The target was the probable fimbrial chaperone SfmC from Escherichia coli.

Target sequence: AGGIALGATRIIYPADAKQTAVWIRNSHTNERFLVNSWIENSSGVKEKSFIITPPLFVSEPKSENTLRIIYTGPPLAADRESLFWMNVKTIPSVDKNALNGRNVLQLAILSRMKLFLRPIQLQELPAEAPDTLKFSRSGNYINVHNPSPFYVTLVNLQVGSQKLGNAMAAPRVNSQIPLPSGVQGKLKFQTVNDYGSVTPVREVNLN

Starting minibinder: DLTLDVTIRKDGRVVDRQRAELIEETDDTVTFRFTNPDDVEIEVERPVASPAGVPIPLGPDGYDLELVYRRN

Predicted starting complex, target first:
């Protein structure tokens, strides 16, 4: 079906890169959309150290546009990734004459993608990071130790028969995942890699 | 209550069903959030008074969205 599509589901920004790019495509035959893009830090606040060009444009029918992302801030941690969020908001851009005084209710869609600013001199490999995670149970939560310098996104988590929500293990720290009382069994999980693919199931003992 | 139910299809096959989280409501608009199978967070902002059901194509990977909005 026709629509607005983004060329990535997450963005890896090498820390020394002058820019990176993501395409946005409108495959509609007759519809145009207003597109507004910006970066937020991990606290959800707009991040002044990133520039996206163009920050606002009209996506014409059957067109492709390139969003360029530029980091202009100070050096960040050299031993681990820093997390940001790329936001792309699309709103139908209707012809005012075609509306002709009608009240037309509109939908806005915001896509929020993880953006990882990745140091250039890391010895570790991103694909190996999921295998480095250490899990243990503590009361009503699972401790996850991530010794790697990479964020690891965890999906399809399950302990025994109990499904758990998605999680993300921040680099070089411990994180906690809530676990309901009385739940027993092995932890099963998958991860999402740099290319947005879900990796094969991993299974670990919590006891 | 205001709810948004999401069905996601890829190649005609249902790959996800969920109830989106209501994250903001004003006098005029309501915003829901969900995470798709590709780990992209999606927010849907719509008028409170809007009619049910507007398909929204999302992403380059061929997902089709069916959104069912209800006012109870």
């Amino acid at each position: 079906a026709g629509g607005i599509a983004l060329g990535a589901t997450r963005i890896i920004y090498p820390a020394d890169a002058k820019q990176t790019a993501v395409w946005i495509r409108n495959s509609h035959t007759n519809e145009r959309f207003l597109v507004n893009s910006w970066i937020e830090n991990s606290s959800g606040v707009k991040e002044k150290s990133f520039i996206i060009t163009p920050p606002l444009f009209v996506s014409e029918p059957k067109s492709e546009n390139t969003l360029r992302i530029i980091y202009t801030g100070p050096p960040l941690a050299a031993d681990r990734e820093s997390l940001f969020w790329m936001n792309v908001k699309t709103i139908p851009s209707v012809d005012k004459n075609a509306l002709n005084g009608r009240n037309v209710l509109q939908l806005a869609i915001l896509s929020r993608m993880k953006l990882f600013l990745r140091p250039i001199q890391l010895q570790e490999l991103p694909a190996e990071a999921p295998d480095t995670l250490k899990f243990s149970r503590s009361g009503n939560y699972i401790n996850v130790h991530n010794p790697s310098p990479f964020y690891v996104t965890l999906v399809n988590l399950q302990v025994g028969s109990q499904k758990l929500g998605n999680a993300m293990a921040a680099p070089r720290v411990n994180s906690q995942i809530p676990l309901p009382s009385g739940v027993q069994g092995k932890l099963k999980f998958q991860t999402v890699n740099d290319y947005g693919s879900v990796t094969p199931v991993r299974e670990v003992n919590l006891n | 209550d205001l709810t948004l139910d999401v069905t996601i299809r890829k190649d005609g096959r249902v790959v996800d069903r969920q109830r989106a989280e209501l994250i903001e409501e004003t006098d005029d608009t309501v915003t829901f959030r969900f995470t798709n199978p590709d780990d992209v967070e999606i927010e849907v902002e719509r008028p409170v008074a809007s009619p049910a059901g507007v398909p929204i194509p999302l992403g380059p990977d061929g997902y089709d969205l069916e959104l069912v909005y209800r006012r109870n």

All structures and shifts in binding described here were computed, and none was checked experimentally.

## Mutant 1: positions 43 and 50

The binder swaps were glutamate 43 to aspartate and serine 50 to alanine. Glu43 had a backbone hydrogen bond and packing contact with target Leu110, while Ser50 lay against target Leu105. Predicted affinity hardly moved, so the starting design remained the incumbent. Asp43 kept the same contacts despite its shorter side chain, and Ala50 only grazed Leu105.

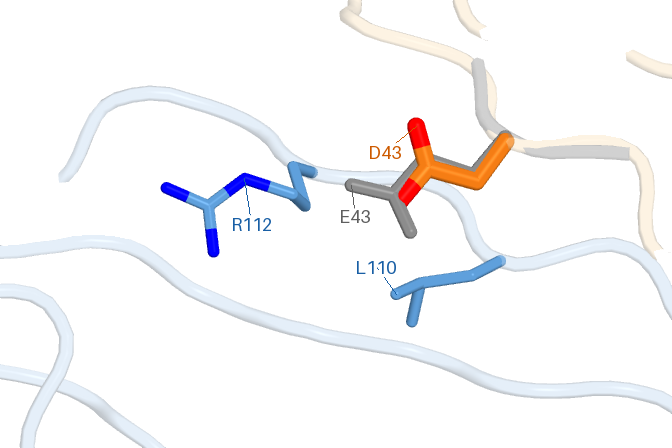
Glutamate 43 to aspartate beside target Leu110 and Arg112, with the old side chain gray, the new one orange and target residues blue. Each close-up shows one of several predicted models, with close polar atoms joined by dashes; the description keeps to bonds found in a majority of the models.

## Mutant 2: positions 45 and 50

Glutamate 45 to isoleucine accompanied serine 50 to alanine. Glu45 had a salt bridge to target Lys89 and a backbone bond to target Ala108. Predicted affinity increased slightly, and both swaps were carried forward. Ile45 kept the backbone bond and traded the bridge for packing against Ala108, while Ala50 left target Leu105. Hydrophobic packing at 45 was the likelier contributor, though it was not tested alone.

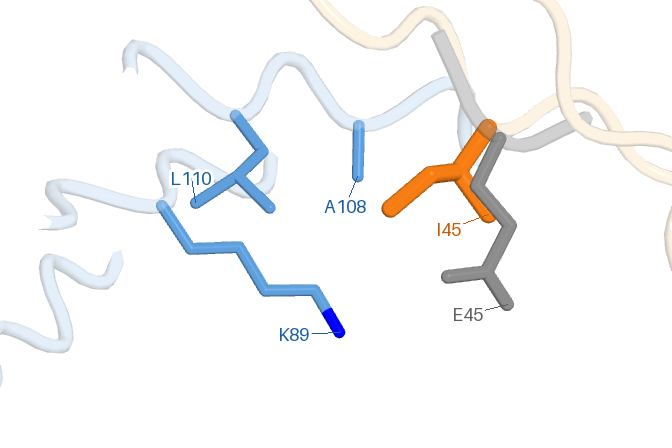
Glutamate 45 to isoleucine, with target Lys89, Ala108 and Leu110.

## Mutant 3: positions 40 and 43

This mutant combined valine 40 to isoleucine with glutamate 43 to aspartate. Val40 had nestled against target Thr9, Ser111 and Met113, and Glu43 against target Leu110. Binding was predicted to stay about level, and the incumbent stood. Ile40 lost the Met113 contact and Asp43 held Leu110, suggesting that extra bulk at 40 offered little.

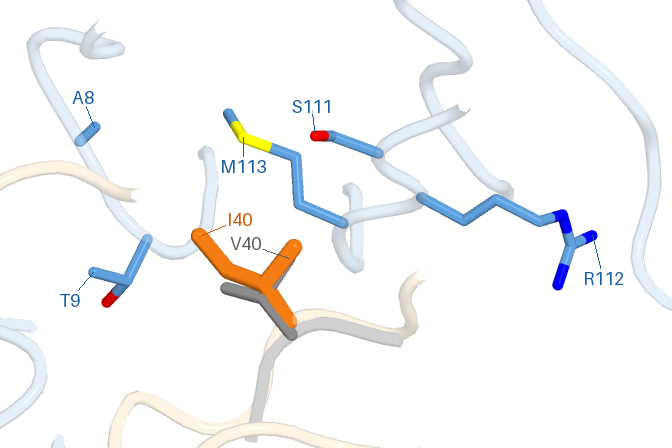
Valine 40 to isoleucine among target Thr9, Ser111 and Met113.

## Mutant 4: position 46

The lone swap, arginine 46 to leucine, replaced a strand residue with no lasting target contact. It was predicted to improve binding and joined the incumbent. Leu46 merely brushed target Leu107, so contacts explained little. A nonpolar side chain may have suited that leucine-rich stretch better than a charged one.

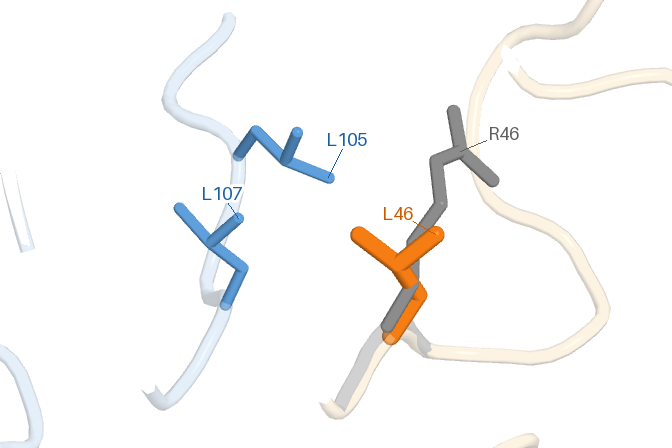
Arginine 46 to leucine near target Leu105 and Leu107.

## Mutant 5: positions 35, 38 and 45

The swaps were threonine 35 to glutamate, aspartate 38 to asparagine and isoleucine 45 to glutamate. On the target, the old residues had respectively skimmed Asn166, touched Thr9 and packed against Ala108. Predicted affinity decreased, and nothing was kept. Glu35 hydrogen-bonded to Asn166, Asn38 stayed on Thr9, and Glu45 regained target Lys89. The new polar contacts perhaps failed to repay the packing lost at 45 and elsewhere along its strand.

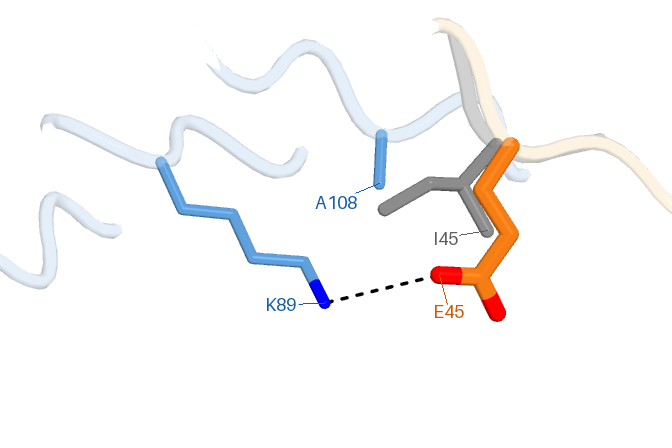
Isoleucine 45 to glutamate, with target Lys89 and Ala108.

## Mutant 6: positions 39, 44 and 59

Aspartate 39 to tryptophan came with valine 44 to methionine and glycine 59 to serine. Asp39 had formed salt bridges with target Arg10 and Lys114, Val44 had touched target Ile109, and Gly59 had grazed target Gly2 and Gly3. The set was expected to reduce affinity and was dropped. Trp39 spread over a target patch including Val155, Val192 and Val198, Met44 added target Leu107, and Ser59 bonded to the Gly2 backbone. Losing the salt bridges probably outweighed these additions.

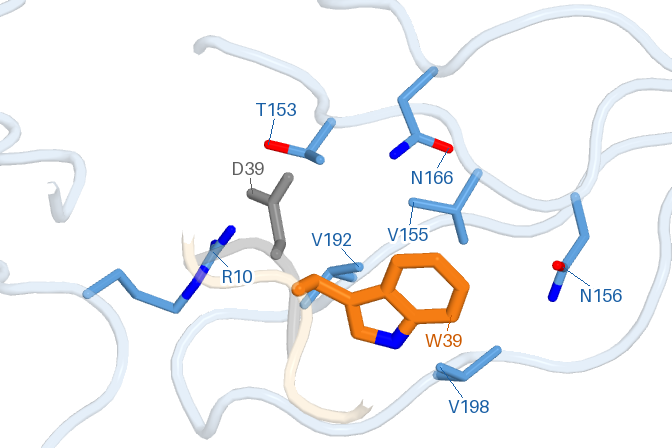
Aspartate 39 to tryptophan, with target Arg10, Val155, Val192 and Val198.

## Mutant 7: positions 39 and 41

Here the swaps were aspartate 39 to valine and glutamate 41 to tyrosine. Asp39 had paired with target Arg10 and Lys114, while Glu41 had bridged to target Arg112 and touched target Trp85. Predicted affinity decreased sharply, leaving the incumbent in place. Val39 met target Thr153, and Tyr41 retained backbone bonding and packing with Arg112. Neither could balance the target's positive charges, a likely cause of the drop.

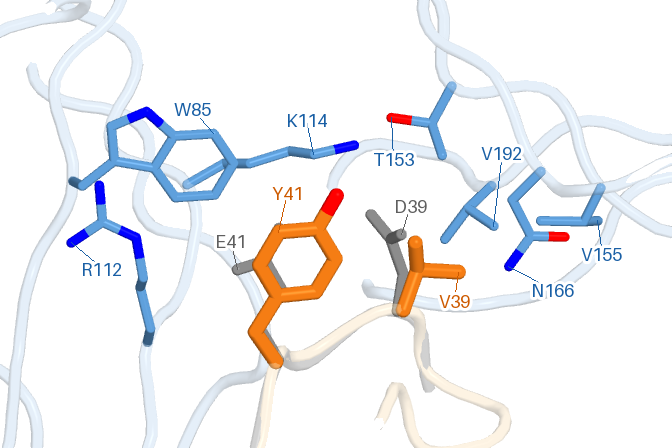
Aspartate 39 to valine and glutamate 41 to tyrosine, with target Trp85, Arg112, Lys114 and Thr153.

## Mutant 8: positions 45 and 61

Isoleucine 45 to glutamate was paired with aspartate 61 to histidine. Ile45 had rested on target Ala108, and the loop residue Asp61 had scarcely reached target Ile4 and Ala5. Expected affinity was essentially unchanged, so neither swap stayed. His61 made a backbone bond to target Ile4, packed against target Leu6 and hydrogen-bonded to target Ser111, whereas Glu45 kept only its backbone bond. A gain at 61 may have cancelled a loss at 45.

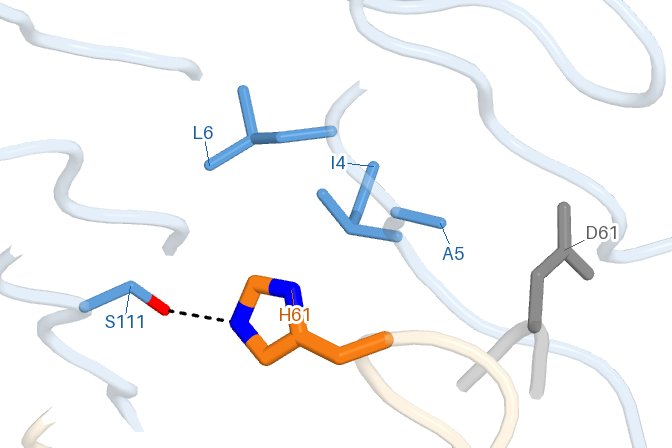
Aspartate 61 to histidine near target Ile4, Leu6 and Ser111, with the old binder overlaid on the new pose.

## Mutant 9: position 58

Leucine 58 to tyrosine altered a strand residue lying against target Leu107 and Ile109. No appreciable change in binding was predicted, and the incumbent remained. Tyr58 touched the same residues, so the ring apparently fitted without adding much.

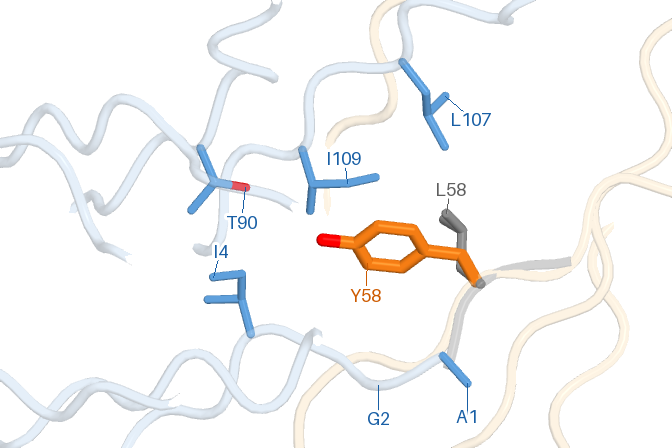
Leucine 58 to tyrosine, with target Ile4, Leu107 and Ile109.

## Mutant 10: positions 43, 58 and 61

This mutant carried glutamate 43 to aspartate, leucine 58 to valine and aspartate 61 to histidine. Glu43 had contacted target Leu110, Leu58 target Leu107 and Ile109, and Asp61, faintly, target Ile4 and Ala5. The combination was expected to enhance affinity and became the incumbent. Asp43 held Leu110, Val58 kept only Leu107, and His61 again bonded to target Ile4 and Ser111. Those bonds, now alongside binder Ile45, were a plausible explanation, although no swap was isolated.

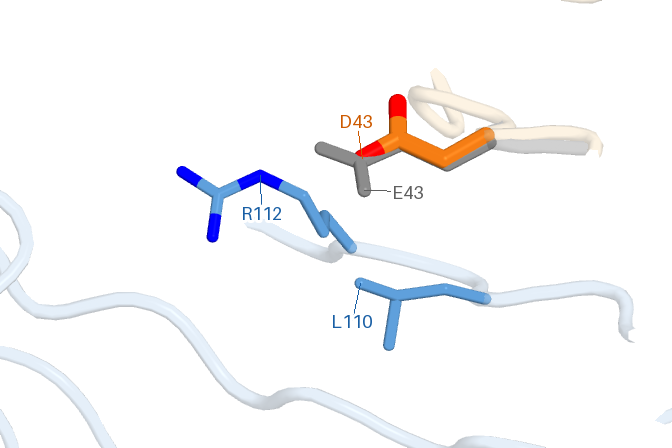
Glutamate 43 to aspartate, with target Leu110 and Arg112.

## Mutant 11: positions 40, 43 and 44

The swaps were valine 40 to serine, aspartate 43 to phenylalanine and valine 44 to tryptophan. Val40 had sat against target Thr9, Ser111 and Met113, Asp43 against target Leu110, and Val44 against target Leu107. They were predicted to impair binding severely and were discarded. Ser40 made only glancing contacts, Phe43 added target Arg112, and Trp44 moved to target Ile109. The binder shifted, and its Asp39 lost the bridge to target Arg10. Lost packing or aromatic bulk could have unsettled the strand.

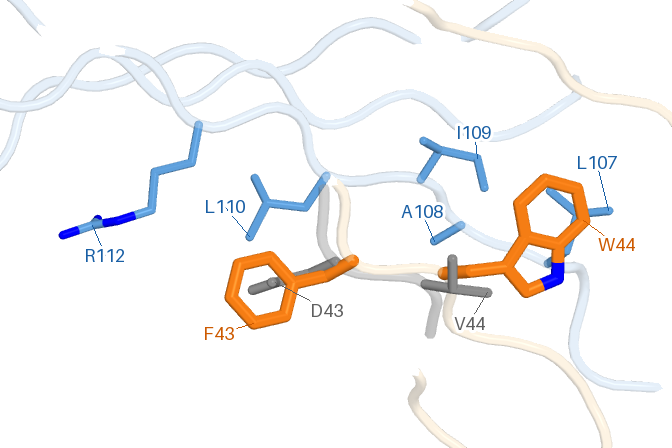
Aspartate 43 to phenylalanine and valine 44 to tryptophan, with target Leu107, Ile109, Leu110 and Arg112.

## Mutant 12: positions 41, 43 and 47

Glutamate 41 to tryptophan, aspartate 43 to leucine and proline 47 to asparagine replaced the partners of target Arg112, Leu110 and Leu105, respectively. Predicted affinity decreased steeply, and the incumbent stayed. The binder could not be placed reliably, so its new contacts were unknown. Removing the salt bridge to Arg112 was one possible cause.

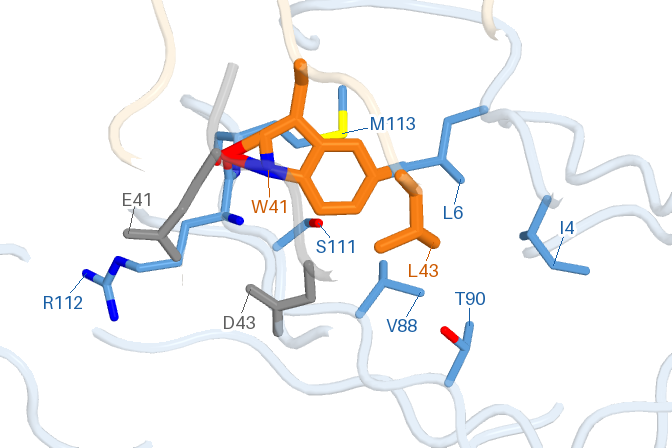
Glutamate 41 to tryptophan and aspartate 43 to leucine, with target Ser111, Arg112 and Met113 and the old binder overlaid on the new pose.

## Mutant 13: positions 37, 39 and 42

Proline 37 to valine came with aspartate 39 to asparagine and isoleucine 42 to methionine. Pro37 had brushed target Val198, Asp39 had bridged target Arg10 and Lys114, and Ile42 had touched target Ser111. This mutant was expected to reduce affinity greatly and was set aside. Val37 had no stable contact, Met42 stayed on Ser111, and Asn39 exchanged the bridges for a hydrogen bond to Arg10. Asparagine is close to aspartate in size, so lost charge was again a suspect, though the other swaps may have contributed.

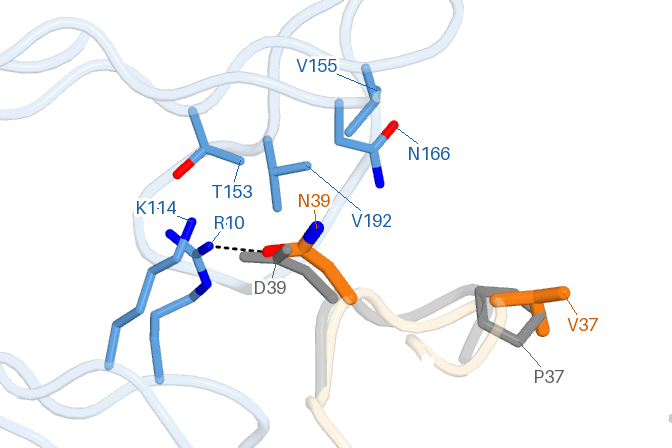
Aspartate 39 to asparagine and proline 37 to valine, with target Arg10, Lys114 and Val192.

## Mutant 14: position 37

Proline 37 to phenylalanine changed a loop residue that had only just reached target Val198. The swap was predicted to impair binding and was not kept. Phe37 touched Val198 just as lightly, so its own contacts gave no explanation. Proline's rigidity may have helped position the following strand, since binder Glu41 lost its packing against target Arg112 both here and in mutant 13.

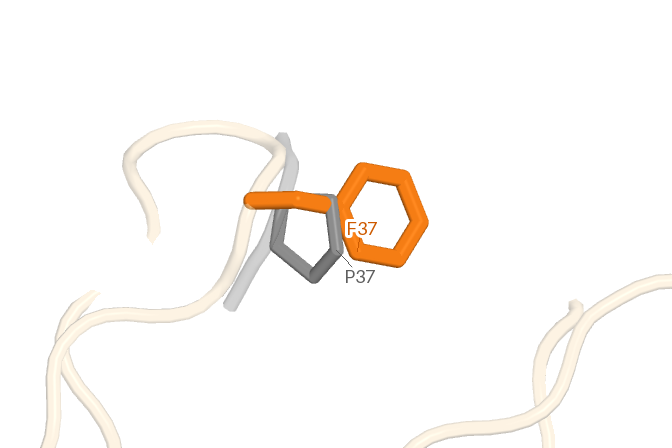
Proline 37 to phenylalanine, with no target residue near enough to draw.

## Mutant 15: positions 38, 43 and 45

The swaps were aspartate 38 to asparagine, aspartate 43 to glutamate and isoleucine 45 to glutamate, at residues touching target Thr9, Leu110 and Ala108, respectively. Predicted affinity decreased, so the incumbent held. Asn38 added a bond to the backbone of target Gly196, Glu43 kept Leu110, and Glu45 traded Ala108 packing for the bridge to target Lys89. As in mutant 5, the cost may have come from losing Ile45, the charge at 38, or both.

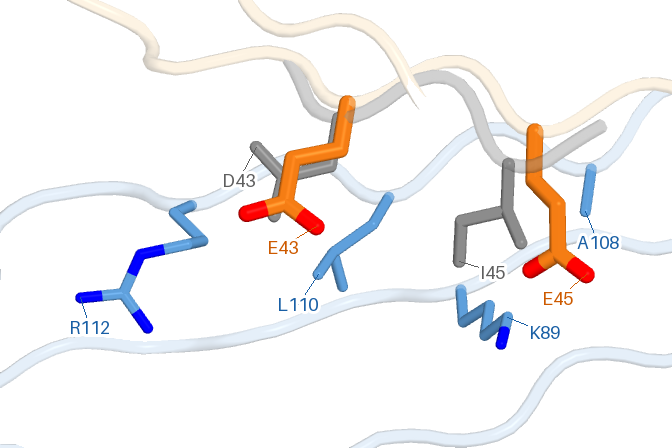
Aspartate 43 to glutamate and isoleucine 45 to glutamate, with target Lys89, Ala108, Leu110 and Arg112.

## What the predictions favored

Mutant 10 was the best overall, with predicted affinity far above the start. It carried Asp43, Ile45, Leu46, Ala50, Val58 and His61.

Final sequence: DLTLDVTIRKDGRVVDRQRAELIEETDDTVTFRFTNPDDVEIDVILPVAAPAGVPIPVGPHGYDLELVYRRN

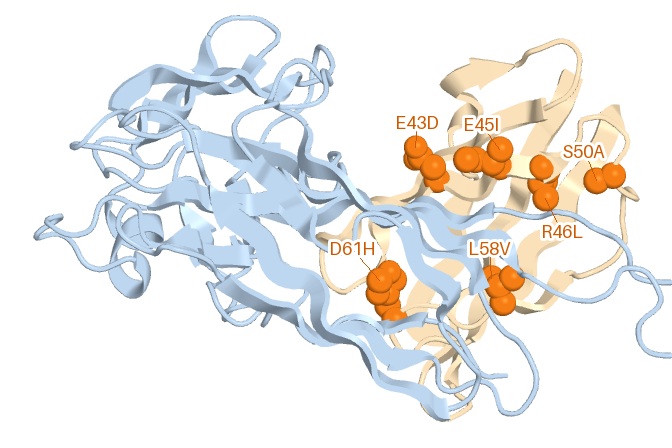
The final complex, with the target pale blue, the binder pale orange and side chains differing from the start as orange spheres.

The predictions favored a binder strand whose positions 41, 43 and 45 paired backbone to backbone with target Arg112, Leu110 and Ala108. One end called for acids, with binder Asp39 facing target Arg10 and Lys114, binder Glu41 facing target Arg112, and a compact nonpolar residue at 40 between them. The other end suited hydrophobic residues, with binder Val44, Ile45, Leu46 and Pro47 covering target Leu105, Leu107 and Ala108. In the binder's loops, proline was preferred at 37, and histidine at 61 appeared useful for reaching target Ile4 and Ser111. Binder positions 50 and 58 seemed tolerant, and 43 accepted either acid.

The predictions argued against neutralizing binder Asp39 or Glu41 and against crowding the pairing strand with large aromatics, although those swaps always came in combination with others.